Target, a DUF4258 domain-containing protein from Myxococcales (possibly one domain of it): MKEPFDRNEAKKLVLKILNEGLTVFSRHAEEELAKDDLTTVDATNVLRAGKITEPAELERDTWRYRVHTERMVVVVSFVSESKLRIVTAWRKKK

Starting nanobody: QVQLVEYGGGSVQAGGYLRLSCVASGSVSSISVMGWYRQAPGKERELVASIHRLGLIMYADSVKGRFTISRDNAKNTVYLQMNSLKPEDTAVYYCAADLGDESGTTYWGQGTQVTVSS

Here is the predicted structure of the unmutated complex.
Amino acid sequence: MKEPFDRNEAKKLVLKILNEGLTVFSRHAEEELAKDDLTTVDATNVLRAGKITEPAELERDTWRYRVHTERMVVVVSFVSESKLRIVTAWRKKK
Amino acid sequence: QVQLVEYGGGSVQAGGYLRLSCVASGSVSSISVMGWYRQAPGKERELVASIHRLGLIMYADSVKGRFTISRDNAKNTVYLQMNSLKPEDTAVYYCAADLGDESGTTYWGQGTQVTVSS
Repeated sequence: MKEPFDRNEAKKLVLKILNEGLTVFSRHAEEELAKDDLTTVDATNVLRAGKITEPAELERDTWRYRVHTERMVVVVSFVSESKLRIVTAWRKKK
Repeated sequence: QVQLVEYGGGSVQAGGYLRLSCVASGSVSSISVMGWYRQAPGKERELVASIHRLGLIMYADSVKGRFTISRDNAKNTVYLQMNSLKPEDTAVYYCAADLGDESGTTYWGQGTQVTVSS
């Protein structure tokens, strides 16, 4: 399938990659997690439990998908059908 | 720019153990994730275990509880301790390193054969 994926396709692929593939973190994502006292485990938990409720966004020739829980957002891109990259993450404001 | 060399493969009886190591050289500070993949004859290469720079560890379901991945940052070396080996673990094992940048580049070792006899 070709990008952009709809929300259901994207979530299914995230879950598949979390189970069978590789998740990598950008240096920016690592820095943003540290600023919010969050770990890489917190980010992967959001990917597993969260929802994609918005259309994909194209930035610098890559499609980005926001995965939400009530407290956090994690932004991902797909490197391939077996590898995803965590682009950034943050705690939501109240 | 990253070179990976695997050590420790060999033949062992079922129920035995082996320890693989992978030594990284070159631009090693840029590595975000290192891991082990394996490929049995006629099968696709599959992820076995990975370890992130920040400590996140992942295992394939088929090896959980039997294999342990670890690393020694001072030596730029990643290890795979393989316990309770089964004939189905027979494969060529490859070390891999990923930078985590937008290029998506993966560096591969040459592979080391693991053979488990029943």

The site spans the target's strand from Leu22 to Phe25, helix residues such as Leu18, Glu30 and Thr40, and a basic patch of Arg64, Lys83 and Arg85. The nanobody sets CDR1 and CDR2 against the Leu22 to Glu30 stretch and reaches the basic patch with CDR3. Numbering is sequential along each chain, without an antibody scheme. All structures here are modelled, and every verdict on binding is a prediction from them, not a measurement.

Trial 1 makes G100R and D101E in CDR3. The binder's Gly100 hydrogen-bonds through its backbone to the target's Arg85, which Asp101 only grazes. Predicted affinity is far lower than for the starting design, and no reliable pose emerges. An arginine beside Arg85 could be repelled, but either swap may be responsible.

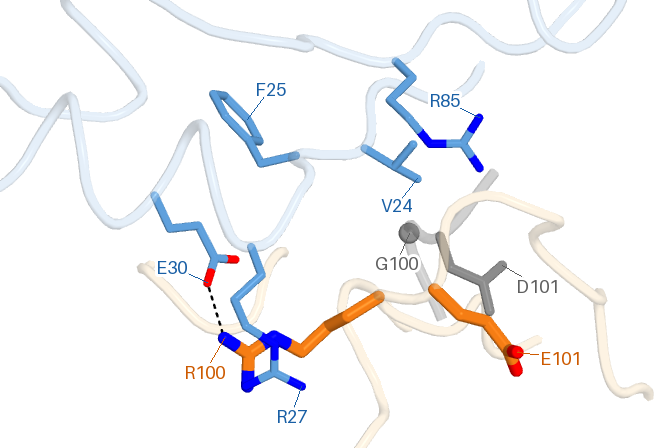
G100R and D101E near the target's Val24, Phe25, Arg27, Glu30 and Arg85, with old side chains gray, new ones orange and target residues blue. Only one of the repeated predictions is pictured each time, with dashes for its possible hydrogen bonds; the description keeps to bonds found in a majority of the models.

Trial 2 is R53Y in CDR2, where the binder's arginine forms a salt bridge with the target's Glu30. The predicted effect is strongly negative, and the complex cannot be placed with confidence. Tyrosine has no positive charge, so losing the bridge is the likely cost.

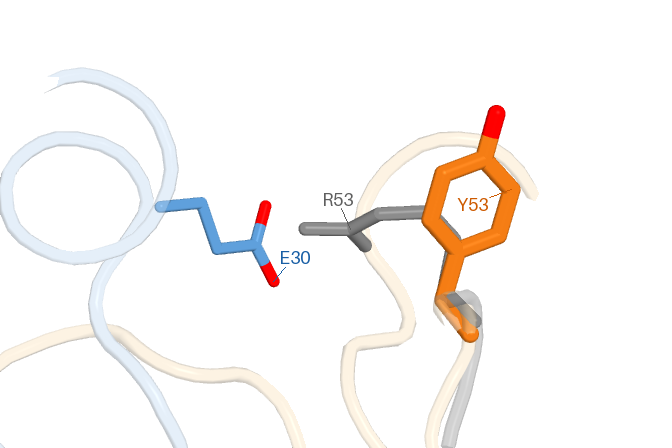
R53Y beside the target's Glu30.

Trial 3 combines D98F and G100S. The binder's Asp98 rests on the target's Leu22 and Val24 and pairs with Lys83, while Gly100 bonds to Arg85. Together the swaps are predicted to weaken binding greatly, leaving no dependable pose. Phenylalanine might suit the hydrophobic neighbors but cannot pair with a lysine, and serine may restrict the loop.

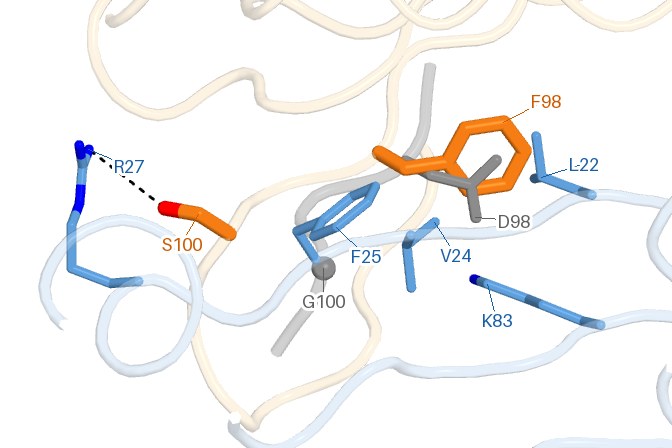
D98F and G100S with the target's Leu22, Val24, Phe25, Arg27 and Lys83.

Trial 4, D98E with T106E, changes two binder residues that hold the target's Lys83, Asp98 by a salt bridge and Thr106 by a hydrogen bond. Predicted affinity drops sharply, and the binding mode is uncertain. Both new residues complement lysine in charge, which suggests that reach and geometry matter too.

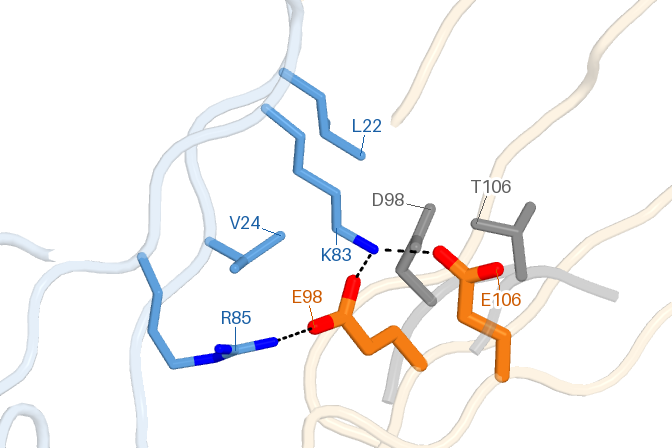
D98E and T106E with the target's Leu22, Val24, Lys83 and Arg85.

Trial 5 pairs S32R with G100M. The binder's Ser32, in CDR1, brushes the target's Phe25 and Glu30, and Gly100 has its backbone bond to Arg85. The predicted effect is large and negative, with no trustworthy pose. Two small residues become long ones, so crowding at either position is plausible.

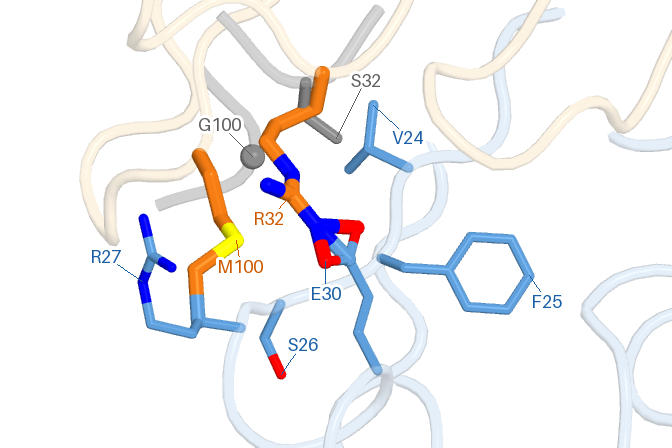
S32R and G100M near the target's Val24, Phe25, Ser26, Arg27 and Glu30.

Trial 6 makes L54R and D98Y. The binder's Leu54 lies against the target's Glu30 and Thr40, and Asp98 bridges to Lys83. The pair is predicted to weaken binding severely, and no convincing complex forms. It gives up a compact hydrophobic side chain and a salt bridge at once, and the two costs cannot be separated.

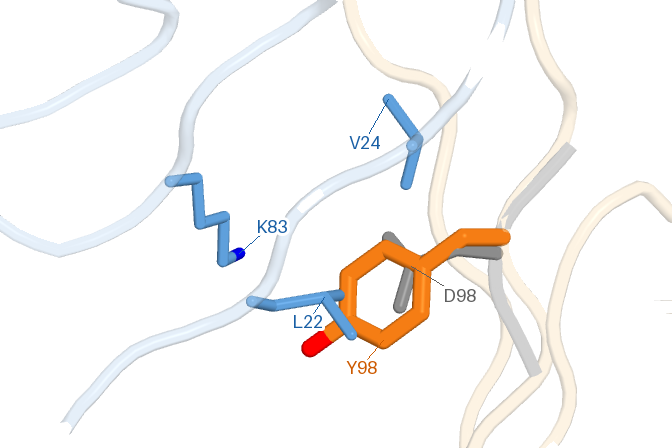
D98Y with the target's Leu22, Val24 and Lys83.

Trial 7 is R53L, replacing the binder's partner for the target's Glu30. Predicted affinity is much lower, without a reliable pose. Since both leucine and tyrosine fare badly here, hydrophobic surface seems a poor substitute for arginine's charge and reach.

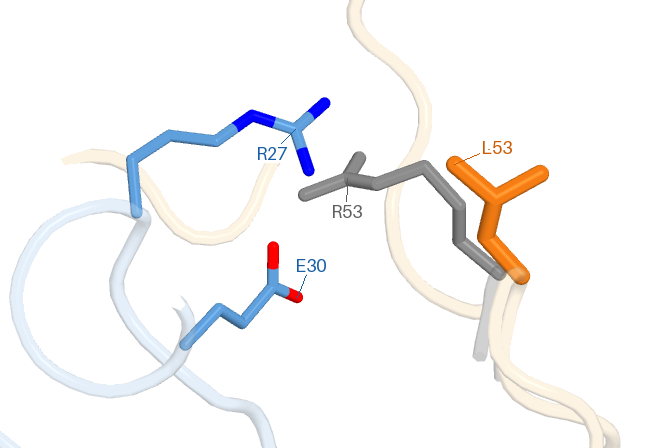
R53L with the target's Arg27 and Glu30.

Trial 8 joins D98E and G100N, at the binder's links to the target's Lys83 and Arg85. The predicted effect is heavily negative, and the pose is unresolved. Glycine allows backbone angles that most residues find costly, which could explain why every design replacing Gly100 has suffered, though each carries another swap.

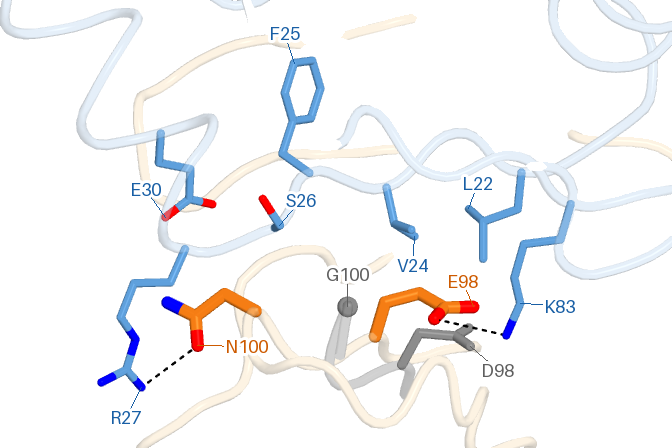
D98E and G100N near the target's Leu22, Val24, Phe25, Arg27, Glu30 and Lys83.

Trial 9 makes S50A and M58W in CDR2. The binder's Ser50 has only a glancing contact with the target's Leu22, as Met58 does with Leu18. The pair is predicted to strengthen binding, so this becomes the best design so far and both swaps carry forward. Ala50 still only grazes Leu22, while Trp58 hydrogen-bonds to the backbone of Leu18 and lies against the target's Asn19 and Glu20. The indole's broad face and NH donor are the likelier source of the gain, though neither swap is tested alone.

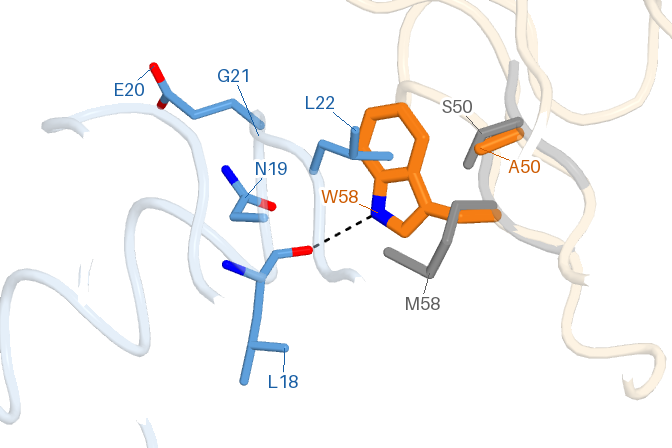
S50A and M58W with the target's Leu18, Asn19, Glu20, Gly21 and Leu22.

Trial 10 adds D101N and G104R. The binder's Asp101 is in slight contact with the target's Arg85, and the backbone of Gly104 bonds to Lys83. Predicted affinity falls far below that of the best design so far. Asn101 gains a backbone bond to Arg85, while Arg104 trades the Lys83 bond for packing and a hydrogen bond at the target's Val79. The lost bond may matter, as may making CDR3 more positive beside a basic patch.

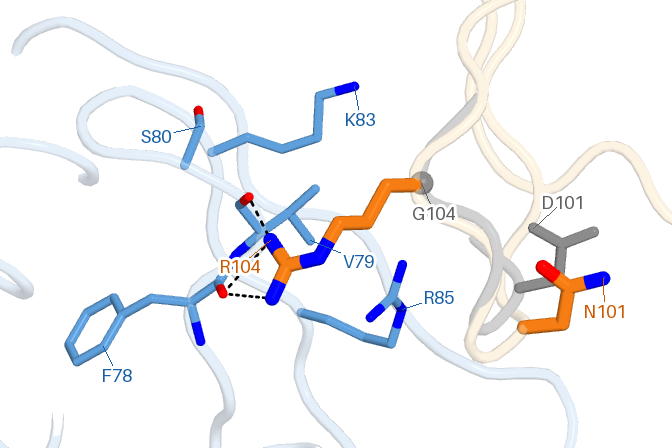
D101N and G104R with the target's Phe78, Val79, Ser80, Lys83 and Arg85.

Trial 11 is T106I, at the binder threonine that hydrogen-bonds to the target's Lys83. This single swap is predicted to weaken binding greatly, and no credible pose remains. Isoleucine keeps the branched shape but lacks the hydroxyl. Taken with the earlier glutamate, this suggests a need for a short polar side chain.

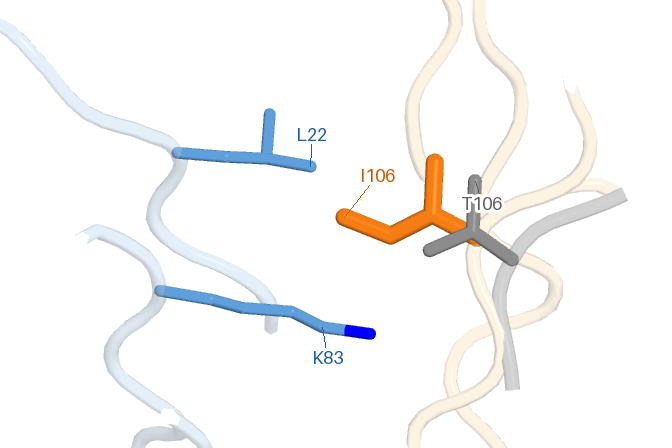
T106I with the target's Leu22 and Lys83.

Trial 12 is D98S. In the best design so far, the binder's Asp98 touches the target's Val24 and forms the salt bridge to Lys83. The predicted effect is negative, though milder than the losses before it. Ser98 keeps a hydrogen bond to Lys83, but both it and the binder's Val33 lose their packing against Val24. A small polar residue apparently does only part of aspartate's job.

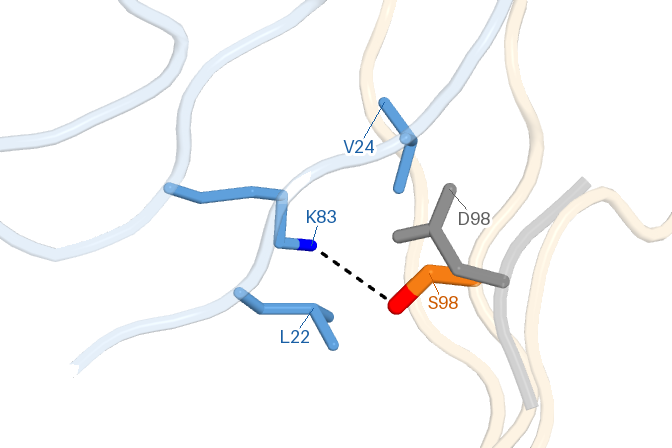
D98S with the target's Leu22, Val24 and Lys83.

Trial 13, L54F, changes the binder leucine lying against the target's Glu30 and Thr40. Predicted affinity is lower. Phe54 keeps Glu30 but loses Thr40, and the binder's Arg53 stops packing against the target's Arg27. The ring probably fits this spot less well and disturbs its neighbor.

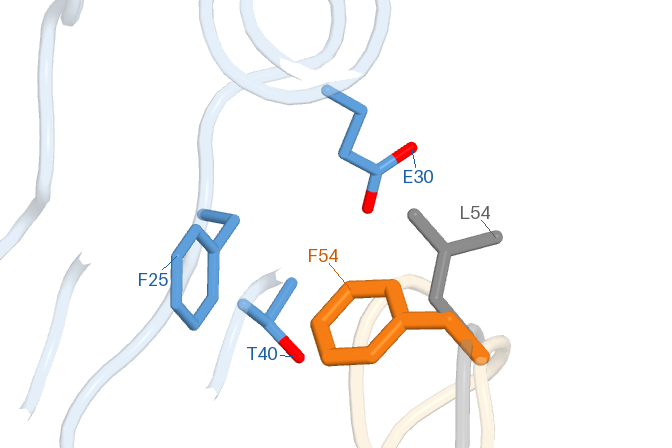
L54F with the target's Phe25, Glu30 and Thr40.

Trial 14 is S29A in CDR1, where the binder's serine skims the target's Arg27. Predicted affinity is essentially unchanged, and the swap is not kept. Ala29 makes a backbone hydrogen bond to Arg27. Such a bond needs no particular side chain, and the serine hydroxyl seems to add little.

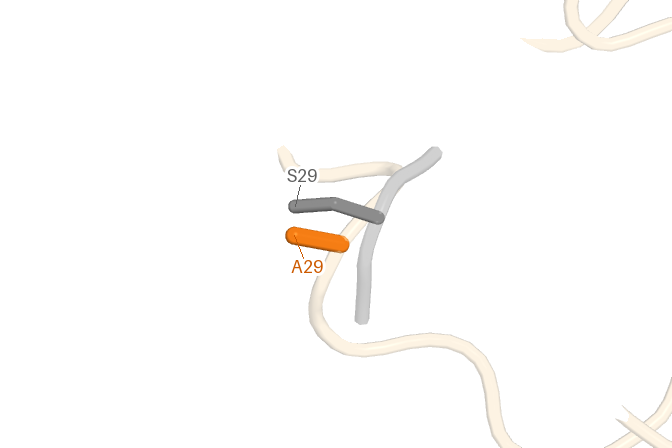
S29A, with no target residue close enough to be drawn.

Trial 15 combines L56G and S103K. The binder's Leu56 sits against the target's Phe25, Thr40 and Val41, while Ser103 has no consistent contact. The predicted effect is positive, and both swaps enter the best design so far. Gly56 only grazes Thr40, Lys103 only grazes the target's Val79, and the binder's Asp98 now packs against Lys83 as well as pairing with it. These contacts do not readily explain the gain. Glycine may let CDR2 settle differently, but neither swap can be credited alone.

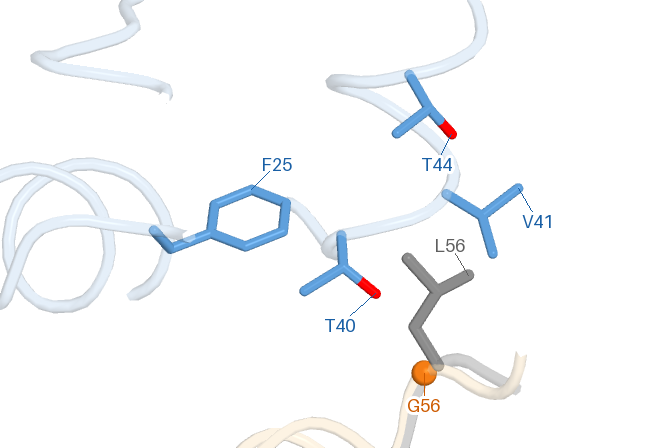
L56G with the target's Phe25, Thr40, Val41 and Thr44.

Trial 16 makes A50W and R53D. The binder's Ala50 brushes the target's Leu22, and Arg53 bridges to Glu30 while lying against Arg27 despite their like charges. The pair is predicted to weaken binding by a wide margin. Trp50 packs against Leu22 and the binder's Leu47 gains contact with the target's Gly21, but Asp53 puts a negative charge next to Glu30. Turning attraction into repulsion is the likely problem, consistent with the other Arg53 swaps.

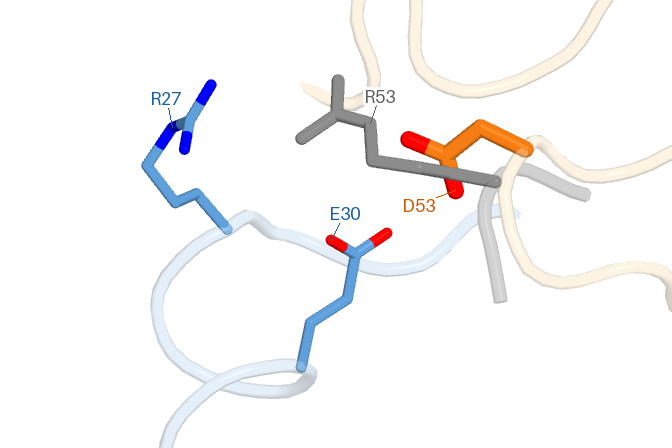
R53D with the target's Arg27 and Glu30.

Trial 17 is S32H. The binder's Ser32 now hydrogen-bonds to the backbone of the target's Phe25. Predicted affinity is far lower, and the pose is uncertain. Histidine, like the earlier arginine, is probably too large to sit so close to the target's main chain.

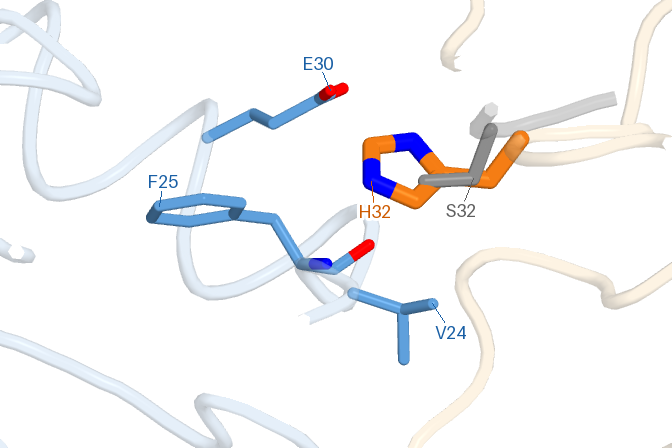
S32H with the target's Val24, Phe25 and Glu30.

Trial 18 pairs R53H with D98Y, at the binder's salt bridges to the target's Glu30 and Lys83. The predicted effect is strongly negative, with no dependable pose. Histidine is shorter than arginine and mostly neutral, and tyrosine is bulky and uncharged, so probably neither bridge survives.

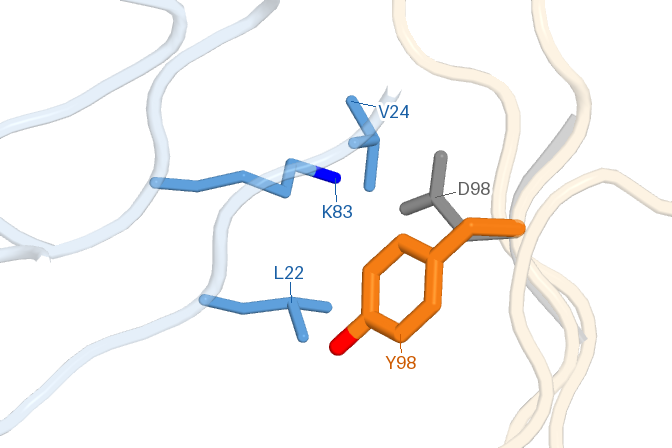
D98Y beside the target's Leu22, Val24 and Lys83.

Trial 19 is L54I, at the binder's contact with the target's Glu30 and Thr40. It is predicted to strengthen binding and is kept. Ile54 touches the same residues, so the contacts alone do not explain the gain. Branching nearer the backbone may give a closer fit than leucine, in a spot that seems unsuited to larger side chains.

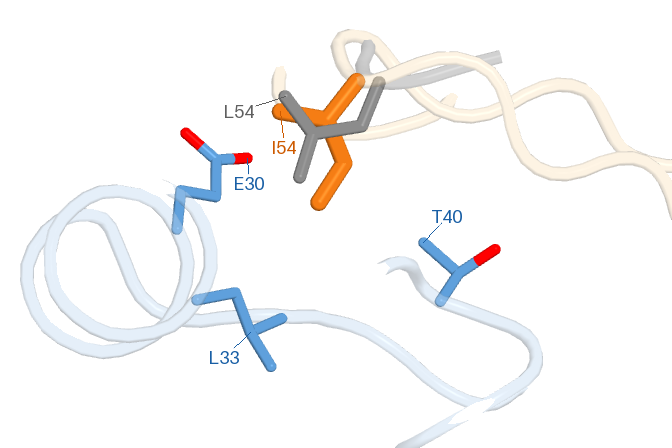
L54I with the target's Glu30, Leu33 and Thr40.

The best design overall carries S50A, L54I, L56G, M58W and S103K. Its predicted affinity is far higher than the starting design's, and its interface is modelled with confidence.

Final sequence: QVQLVEYGGGSVQAGGYLRLSCVASGSVSSISVMGWYRQAPGKERELVAAIHRIGGIWYADSVKGRFTISRDNAKNTVYLQMNSLKPEDTAVYYCAADLGDEKGTTYWGQGTQVTVSS

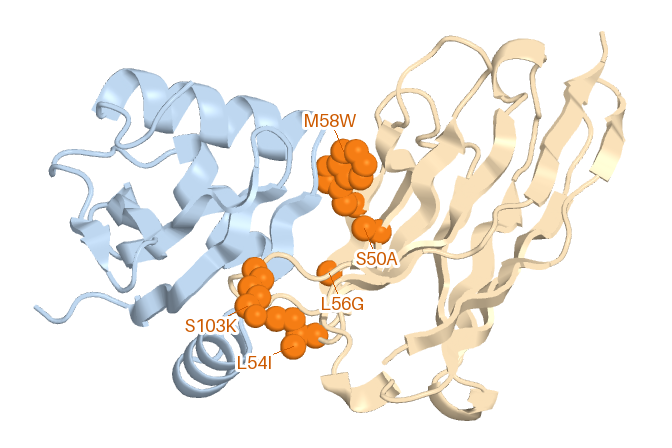
The whole final complex, with the target pale blue, the binder pale orange and side chains that differ from the start as orange spheres.

For this target, the predictions favor keeping the charge pairs and their geometry: the binder's Arg53 against the target's Glu30, and the binder's Asp98, with Thr106 alongside, against the target's Lys83. They also favor a small polar residue at binder position 32, next to the backbone of the target's Phe25. The binder's Gly100 and Gly104 bond through their backbones to the target's Arg85 and Lys83 and look worth keeping, though they are only ever changed in pairs of swaps. The binder's Val33 on the target's Leu22 and Val24, His52 on Phe25, and Glu102 on Thr62 and Arg64 also contribute to the modelled interface but are untested.

The predicted gains come from changes around that core. They favor a compact, branched hydrophobic residue at binder position 54, tryptophan at 58 (together with Ala50) to reach the target's Leu18 and Glu20, and Gly56 together with Lys103. They argue against neutralizing or reversing the charge at binder position 53, replacing the aspartate at 98, removing the hydroxyl at 106, and adding bulk at 32, 54 or the CDR3 glycines.